Biochemist: What is the target, and where does the binder sit?

Structural biologist: It is a cupin domain-containing protein from an unclassified Leptolyngbyaceae, possibly just one domain of it. An antibody Fv sits on its N-terminal strands and loops, a neighbouring strand and turn, and the helical C-terminal end. All structures and effects on binding here are predictions, not laboratory measurements.

Biochemist: The target sequence is: MTVTWVEVTVGAQQQPHQHEPEQVYVLITGKGQMRVGDEAKEVAAGDLIYIPPQALHSIENTGDEVLSYISATTPAFDFKAFYDGAIYKLLT

The starting Fv is: VH: EVQLVESGGGLVQPGGSLRLSCAASGFDFRYIEMHWVRQAPGKGLEWVAYIYPGYDDTSYADSVKGRFTISADTSKNTAYLQMNSLRAEDTAVYYCARPPIYETDGGIYPVRNALGYWGQGTLVTVSS VL: DIQMTQSPSSLSASVGDRVTITCRASQSISNYLAWYQQKPGKAPKLLIYSAKYLQSGVPSRFSGSRSGTDFTLTISSLQPEDFATYYCQQRYGNIMTFGQGTKVEIK

Here is the predicted structure of the unmutated complex.
């Protein structure tokens, strides 16, 4: 299992992406909009969002303060390598 | 390196049409907004339109609504501004622009409320 | 429609001066405000986003603040390269609006 702490500045929107491992996001602070597949919902601190395998997903900070969440992914996944590859593809 | 290059400007008569292009390199713009902002000679900045290609989301300033159409071809990393029924007040330098990037351990996060990268601009002159 | 009223329209200052530029929104826009610098013949350059966050590569003498619907750009110690026109910009929702601009001239 891979666990990541993420902080998202105001007005920032996660680039939509997908991967085979399933995930949950647990919101700790702030509020935003979460997209999973074709669904979009407002989310806030204390919410848990399930992300199925290969579901396209994105979280946006729509609030006035830092949005923070914990992600948990199973099985363990090398997110650094995944994001480095996606950044290259998106920046080239 | 992110680059934005506008083209298609020129001289056109009132009532005419012109299509501007914004060729993007250094990023894939499917999941980032592309904007047009214009500036009349000696005047301030005026936002024109945006497109968010991945969600088919567009928005226009009231001054151009019904006359201008923004579009994108993601296979060519190019945004377009189709300008119809041109008027003298549309005379301006037209810039394309996109949001800055905020990077985290959770990936790439464009900041939608600002424009961090700008092209050099292309001049459109609407005159009899 | 959200209007951004920027003031002053122009100012003159000396190198080393503290300069403040103000934008007022016609309604609440939260923190969804940016500041830009533009020099003659050049595209605008982003300075501040989300009211108070400094864009990468921008000198720390630039800062942004908010009080209600009033937003301020401050240059703590004006440098020769800072004479330019400055714009605020809001994006609350799906429409962007710019202020009219403030021209900063060095005496």
């Amino acid at each position: 299992m891979t666990v990541t702490w993420v902080e998202v500045t105001v007005g920032a929107q996660q680039q939509p992406h997908q991967h085979e491992p399933e995930q949950v996001y647990v919101l700790i602070t702030g509020k935003g909009q979460m997209r999973v597949g074709d669904e979009a919902k407002e989310v806030a601190a204390g919410d848990l969002i399930y992300i199925p395998p290969q579901a396209l997903h994105s979280i946006e900070n729509t609030g006035d303060e830092v949005l923070s969440y914990i992600s948990a992914t199973t099985p363990a996944f090398d997110f650094k390598a995944f994001y480095d590859g996606a950044i290259y593809k998106l920046l080239t | 390196e992110v680059q934005l290059v506008e083209s298609g400007g020129g001289l056109v008569q009132p009532g005419g049409s012109l299509r501007l292009s914004c060729a993007a390199s250094g990023f894939d713009f499917r999941y980032i907004e592309m904007h047009w902002v214009r500036q009349a000679p000696g005047k301030g900045l005026e936002w024109v339109a945006y497109i968010y290609p991945g969600y088919d989301d567009t928005s226009y300033a009231d001054s151009v609504k019904g006359r201008f159409t923004i579009s994108a071809d993601t296979s060519k990393n190019t945004a377009y501004l189709q300008m119809n029924s041109l008027r003298a007040e549309d005379t301006a330098v037209y810039y394309c622009a996109r949001p800055p990037i905020y990077e985290t351990d959770g990936g790439i996060y464009p900041v939608r409320n600002a424009l961090g990268y700008w092209g050099q601009g292309t001049l459109v002159t609407v005159s009899s | 429609d959200i209007q951004m009223t920027q003031s002053p329209s122009s100012l003159s200052a000396s190198v080393g001066d503290r300069v403040t530029i103000t934008c007022r929104a016609s309604q609440s826009i939260s923190n969804y405000l940016a500041w830009y610098q533009q020099k003659p013949g050049k595209a605008p350059k982003l300075l501040i986003y989300s009211a108070k966050y400094l864009q990468s590569g921008v000198p720390s003498r630039f800062s942004g603040s908010r009080s209600g619907t009033d937003f301020t750009l401050t240059i703590s110690s004006l440098q020769p390269e800072d004479f330019a026109t400055y714009y605020c910009q809001q994006r609350y929702g799906n429409i962007m609006t710019f202020g009219q601009g403030t021209k900063v001239e060095i005496k």

How do they meet?

Structural biologist: I prefix heavy and light chain residues with H: and L:, numbering each chain sequentially; target residues have no prefix. CDR-H3 runs along Gly11 to Gln15, pairing backbone with backbone. The other heavy loops reach Pro16, Arg35 and Leu90, while the light chain meets Val10 and Thr62 to Asp64.

Biochemist: What does H:Y31N + H:Y55R + H:G107E do in the first trial?

Structural biologist: It scores far below the parent, our starting design, with no reliable placement. Both tyrosines lay against Pro16, and H:Tyr55 also against Arg35, which an arginine might repel. H:Gly107 only grazed Tyr83.

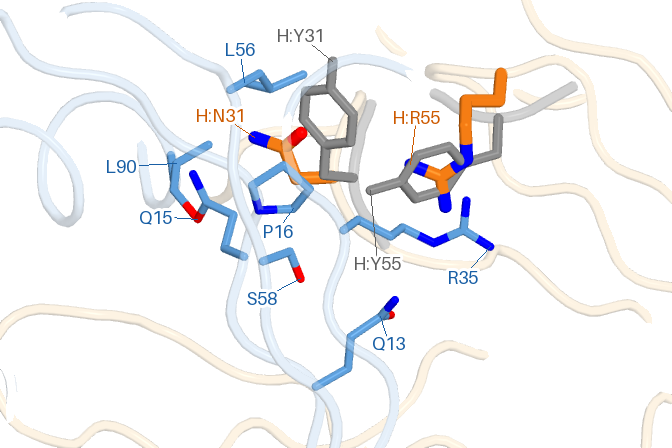
H:Y55R and H:Y31N laid onto the parent's pose near Pro16 and Arg35, with old side chains gray, new ones orange and target residues blue. Here and below, any dashes link polar atoms that lie close in one sampled model; a bond that most other predictions lack is treated as absent in the text.

Biochemist: And H:T104I + H:I108L + H:Y109N, all in CDR-H3?

Structural biologist: The modelled interface deteriorates sharply, leaving the pose uncertain. H:Tyr109 covered Val8 and Ala12 to Gln14 and hydrogen-bonded to Gln14 and Tyr69, a span asparagine cannot match. H:Thr104 and H:Ile108 had modest side-chain roles, but neither change is cleared.

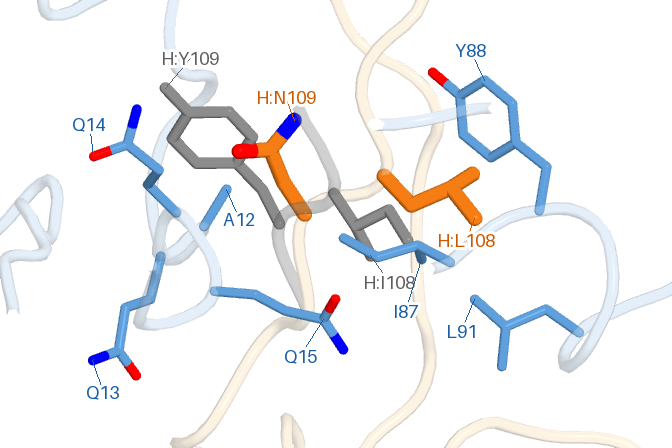
H:Y109N and H:I108L with Ala12 to Gln15 and Tyr88.

Biochemist: What about H:F27A + H:V111N?

Structural biologist: That is predicted to be severely damaging, and no dependable pose emerges. H:Val111 rested on Ala12, whose methyl group probably prefers a nonpolar partner. H:Phe27 hardly reached Thr92 but may support CDR-H1.

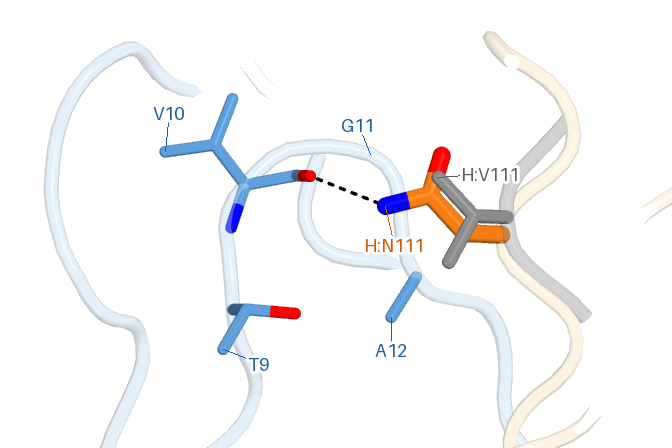
H:V111N beside Thr9 to Ala12.

Biochemist: How does H:F27L + H:Y52L + H:I108T fare?

Structural biologist: It underperforms badly in silico, without a settled pose. Leucine cannot keep H:Tyr52's hydrogen bond to Gln13. H:Ile108 bonded to Gln15 through its backbone, which threonine could also do, and the changes cannot be separated.

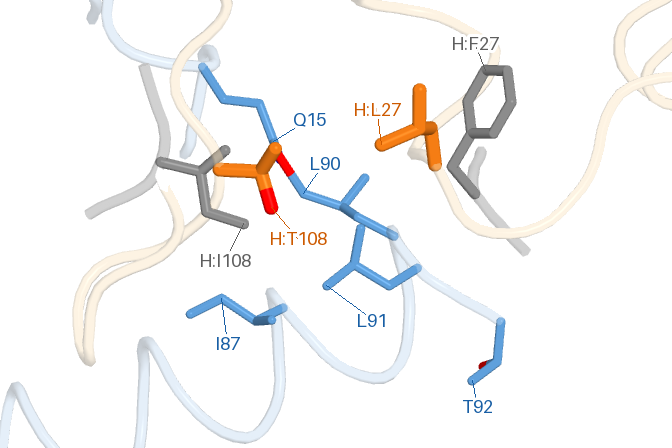
H:I108T and H:F27L laid onto the parent's pose near Gln15, Leu91 and Thr92.

Biochemist: And H:Y55F + L:Y49I?

Structural biologist: This is predicted to impair binding greatly, and the placement becomes unreliable. Phenylalanine retains the ring that met Pro16 and Arg35, and framework residue L:Tyr49 only brushed Thr9, so the contacts do not explain it.

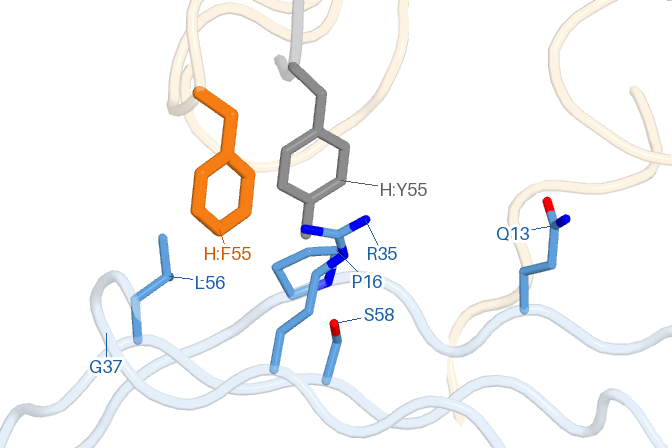
H:Y55F near Pro16 and Arg35.

Biochemist: What happens with H:D28I + H:G106L + L:S30H?

Structural biologist: It scores far below the parent. H:Gly106's backbone hydrogen bonds to Gln14 and Tyr83 give way to leucine packing on Val6, and H:Tyr109 loses its bond to Gln14. L:His30 touches Asp64 without serine's hydrogen bond, while position 28 stays on Leu90. Packing seems a poor trade for those polar links.

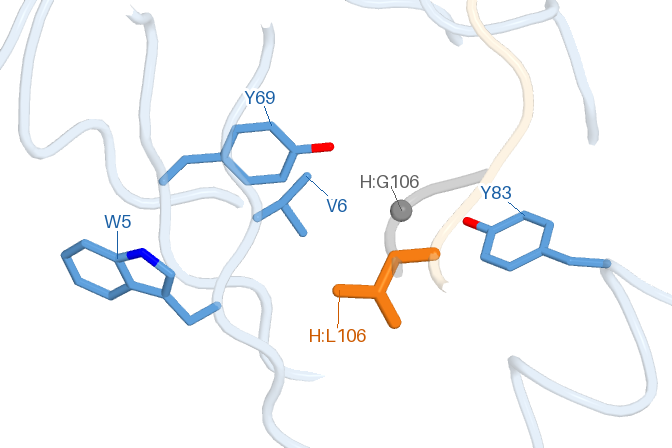
H:G106L with Val6, Tyr69 and Tyr83.

Biochemist: Next, H:Y109D + H:V111Y + L:Y32W?

Structural biologist: The modelled interface deteriorates drastically, with no trustworthy pose. H:Tyr109's broad contact is removed, a large ring may crowd Ala12, and tryptophan lacks the hydroxyl L:Tyr32 could offer the backbone of Thr62 and Gly63. Any of these could matter.

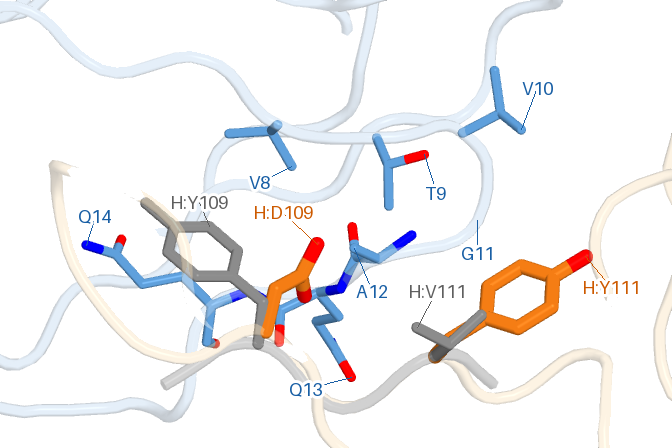
H:Y109D and H:V111Y laid onto the parent's pose along Val8 to Gln14.

Biochemist: And H:G26Y + H:Y55M + H:E103W?

Structural biologist: They are predicted to be highly damaging. Two previously idle positions reach the target, H:Tyr26 at Leu91 and H:Trp103 faintly at Ile87. But H:Met55 leaves Arg35 and scarcely meets Pro16, H:Tyr52 loses Gln13, and H:Tyr102 loses Val8. The peripheral gains apparently cannot compensate.

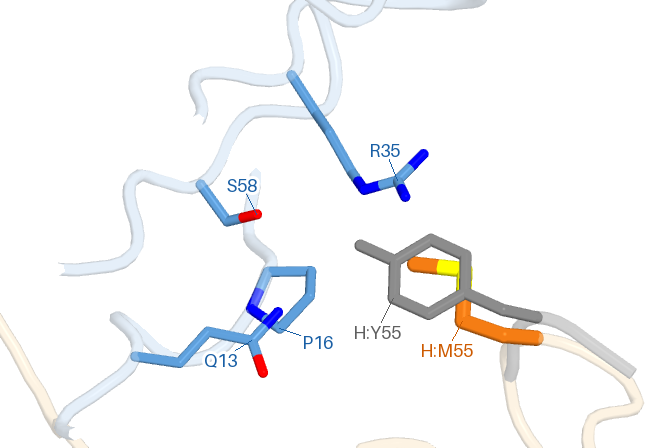
H:Y55M near Gln13, Pro16 and Arg35.

Biochemist: What of H:Y102L + L:N31K?

Structural biologist: The pair underperforms heavily in silico and has no clear pose. H:Tyr102 lay on Val8 and Thr9 and bonded to Glu7's backbone, which a leucine side chain cannot do. Lysine may also fit poorly where L:Asn31 bonded to Asp64's backbone.

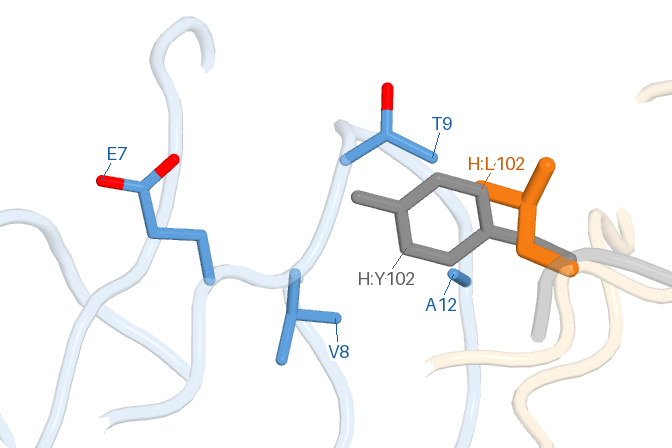
H:Y102L laid onto the parent's pose near Glu7, Val8 and Thr9.

Biochemist: How about H:Y52F + H:Y109V?

Structural biologist: It scores far below the parent, again without a reliable placement. The hydroxyls available to Gln13, Gln14 and Tyr69 disappear together, and valine covers much less surface than H:Tyr109.

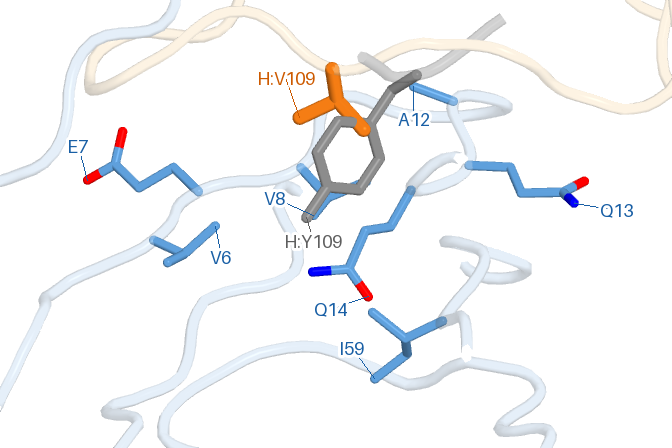
H:Y109V with Val8 and Ala12 to Gln14.

Biochemist: And H:E103Y + H:D105N + L:S50R?

Structural biologist: This is predicted to impair binding. L:Arg50 gives up serine's hold on Val10 for Gly11, Asn61's backbone and a salt bridge with Glu60. H:Asn105 bonds to Trp5's backbone, and H:Tyr103 finds no steady partner. The pose shifts, moving H:Tyr52 from Gln13 to Pro16 and H:Tyr31 off Pro16, which may offset the new bonds.

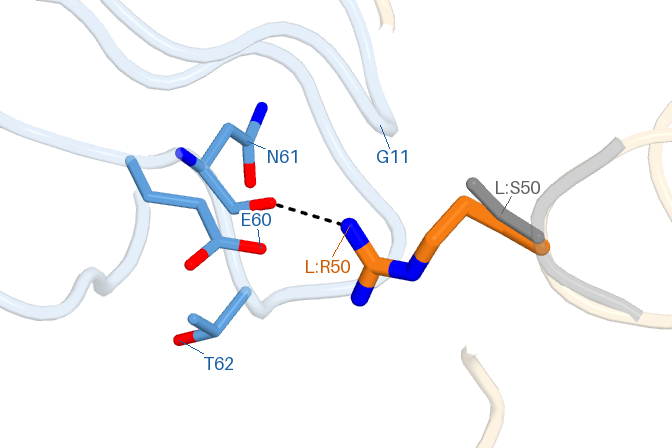
L:S50R near Gly11, Glu60 and Asn61, with the old binder laid onto the new pose.

Biochemist: What does H:I108P + H:Y109D + H:P110F give?

Structural biologist: The modelled interface improves, and this becomes the parent. H:Pro108 keeps the backbone bond to Gln15 and adds packing on Tyr83 and Tyr88. H:Phe110 keeps the backbone bond to Gln13 and lies across Gln13 and Gln15. H:Asp109 retains only Gln13 packing. Elsewhere H:Tyr31 gains Gln15 and Leu56, and H:Ile101 gains Leu91, while H:Tyr102 loses Glu7 and Val8, and L:Ser30 its bond to Asp64.

So H:Tyr109 is replaceable in this setting, although H:Y109D fared badly with other partners. Its new neighbours may compensate, but no single mutation can take the credit.

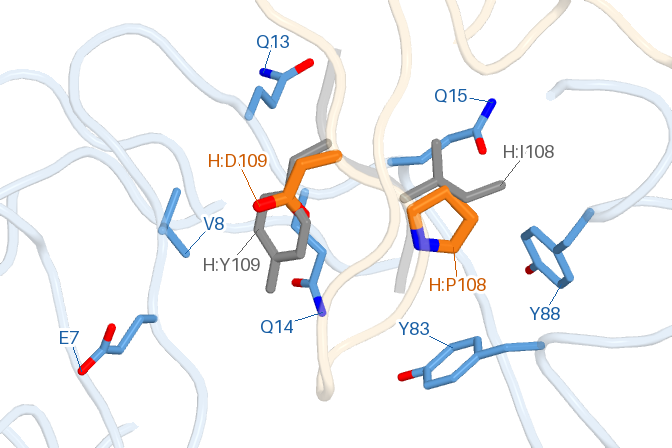
H:Y109D and H:I108P with Gln13 to Gln15, Tyr83 and Tyr88.

Biochemist: On that parent, what does H:Y52F + H:V111I do?

Structural biologist: It is predicted to be advantageous, and both mutations carry forward. H:Phe52 exchanges a hydrogen bond to Gln13 for packing on Pro16, a natural partner for an aromatic ring. H:Ile111 stays on Ala12. H:Tyr102 gains a bond to Thr9's backbone, and H:Pro108 and H:Arg112 add packing on Gln15 and Glu60, though H:Ile101 leaves Leu91. H:Y52F's earlier showing may therefore reflect H:Y109V or the different loop.

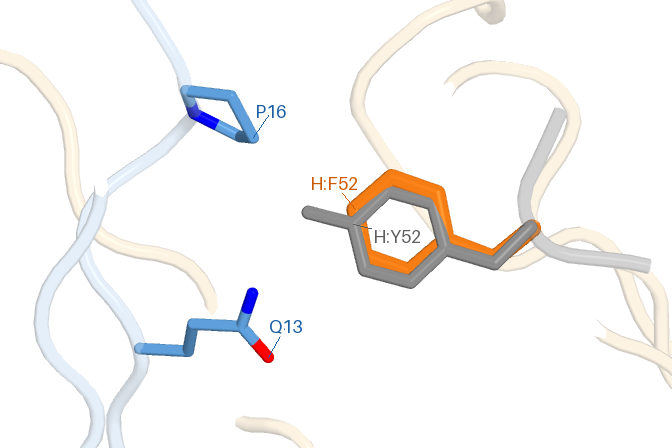
H:Y52F with Gln13 and Pro16.

Biochemist: And H:Y55W + H:I101Q + L:Y53T?

Structural biologist: It scores far below the new parent. H:Trp55 keeps Pro16 and Arg35 and adds Leu56 and Ser58, and H:Asp57 gains a salt bridge with Arg35. The other two positions lose faint contacts, and L:Ser50 no longer packs on Val10. The contacts hardly explain so large a drop.

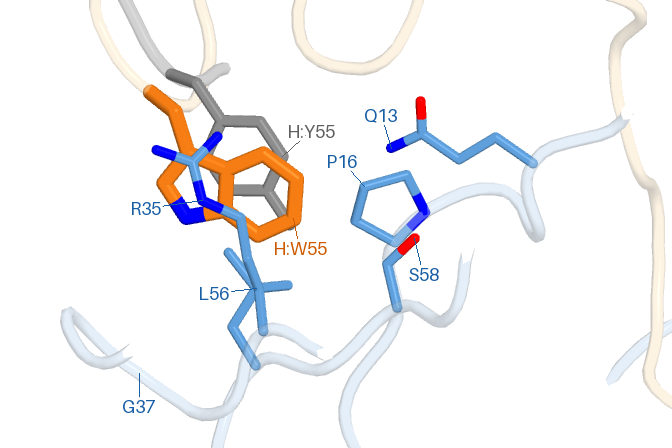
H:Y55W with Pro16, Arg35, Leu56 and Ser58.

Biochemist: What about H:Y55Q + H:F110H?

Structural biologist: That is predicted to impair binding severely. H:Gln55 hydrogen-bonds to Arg35 but leaves Pro16. H:His110 adds hydrogen bonding to Gln13 but leaves Gln15, and H:Arg112 stops packing on Glu60. Ring packing seems worth more here than extra polar bonds.

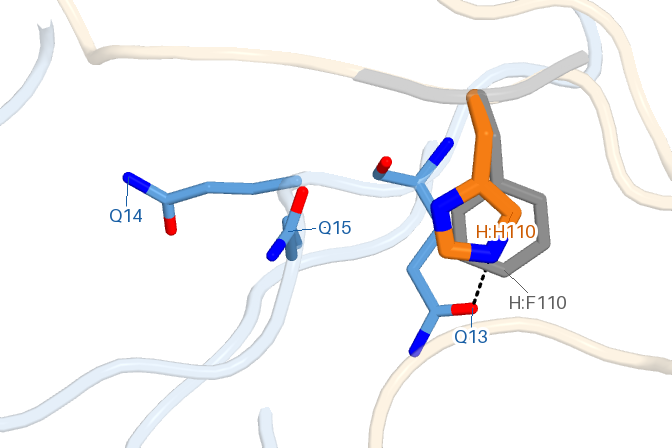
H:F110H beside Gln13 to Gln15.

Biochemist: And H:F52L + H:Y102Q?

Structural biologist: It underperforms in silico. H:Leu52 has no steady contact where phenylalanine met Pro16. H:Gln102 hydrogen-bonds to Thr9 but lacks tyrosine's packing on Thr9 and Ala12, and H:Tyr31 loses its backbone bond to Gln15. Either lost ring could be responsible.

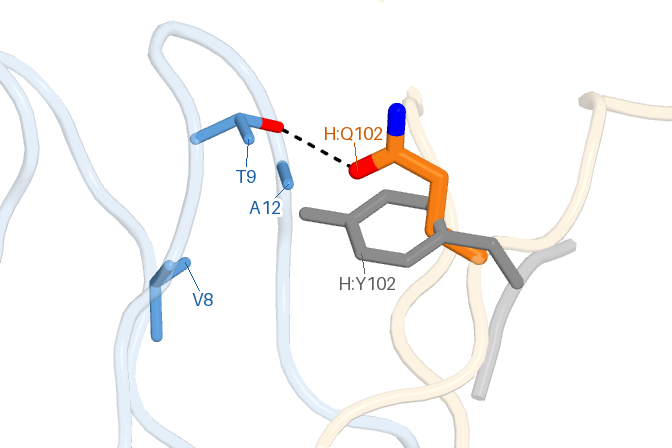
H:Y102Q with Val8, Thr9 and Ala12.

Biochemist: Which design comes out best overall?

Structural biologist: The one carrying H:Y52F + H:I108P + H:Y109D + H:P110F + H:V111I. It scores above the start, with a confidently predicted interface. Its sequence is: VH: EVQLVESGGGLVQPGGSLRLSCAASGFDFRYIEMHWVRQAPGKGLEWVAYIFPGYDDTSYADSVKGRFTISADTSKNTAYLQMNSLRAEDTAVYYCARPPIYETDGGPDFIRNALGYWGQGTLVTVSS VL: DIQMTQSPSSLSASVGDRVTITCRASQSISNYLAWYQQKPGKAPKLLIYSAKYLQSGVPSRFSGSRSGTDFTLTISSLQPEDFATYYCQQRYGNIMTFGQGTKVEIK

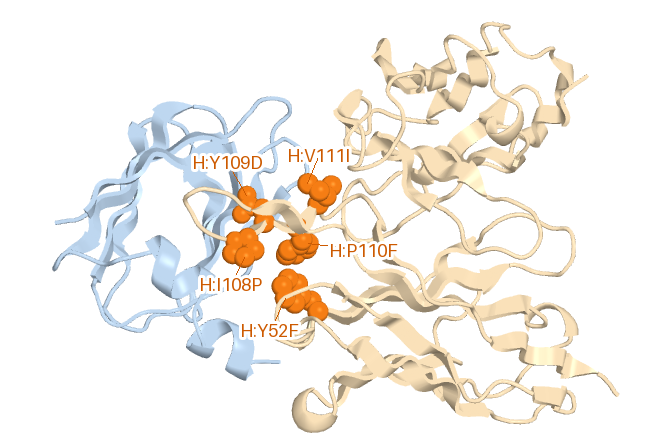
The whole final complex, target pale blue and binder pale orange, with side chains that differ from the start as orange spheres.

Biochemist: So what does this target want from a binder?

Structural biologist: The predictions favor a CDR-H3 whose backbone pairs with Gly11, Gln13 and Gln15, through H:Arg112, H:Phe110 and H:Pro108. Its side chains supply a proline against Tyr83, a ring over Gln13 and Gln15, a branched nonpolar group at H:111 on Ala12, and an arginine for Glu60. H:Asp109 fits in that company, and H:Gly106 keeps its backbone bonds to Gln14 and Tyr83.

Around this, they favor aromatic rings on Pro16, with tyrosine at H:31 and H:55 and phenylalanine at H:52, plus H:Tyr102 on Thr9. Small, polar L:Ser50 suits Val10, and L:Tyr32 suits the backbone of Thr62 and Gly63. Every mutation was tested in combination, so individual preferences remain inferences. The models argue against bulk at H:106, replacing H:Tyr55 even with another aromatic, and giving up central packing for extra polar bonds or peripheral contacts.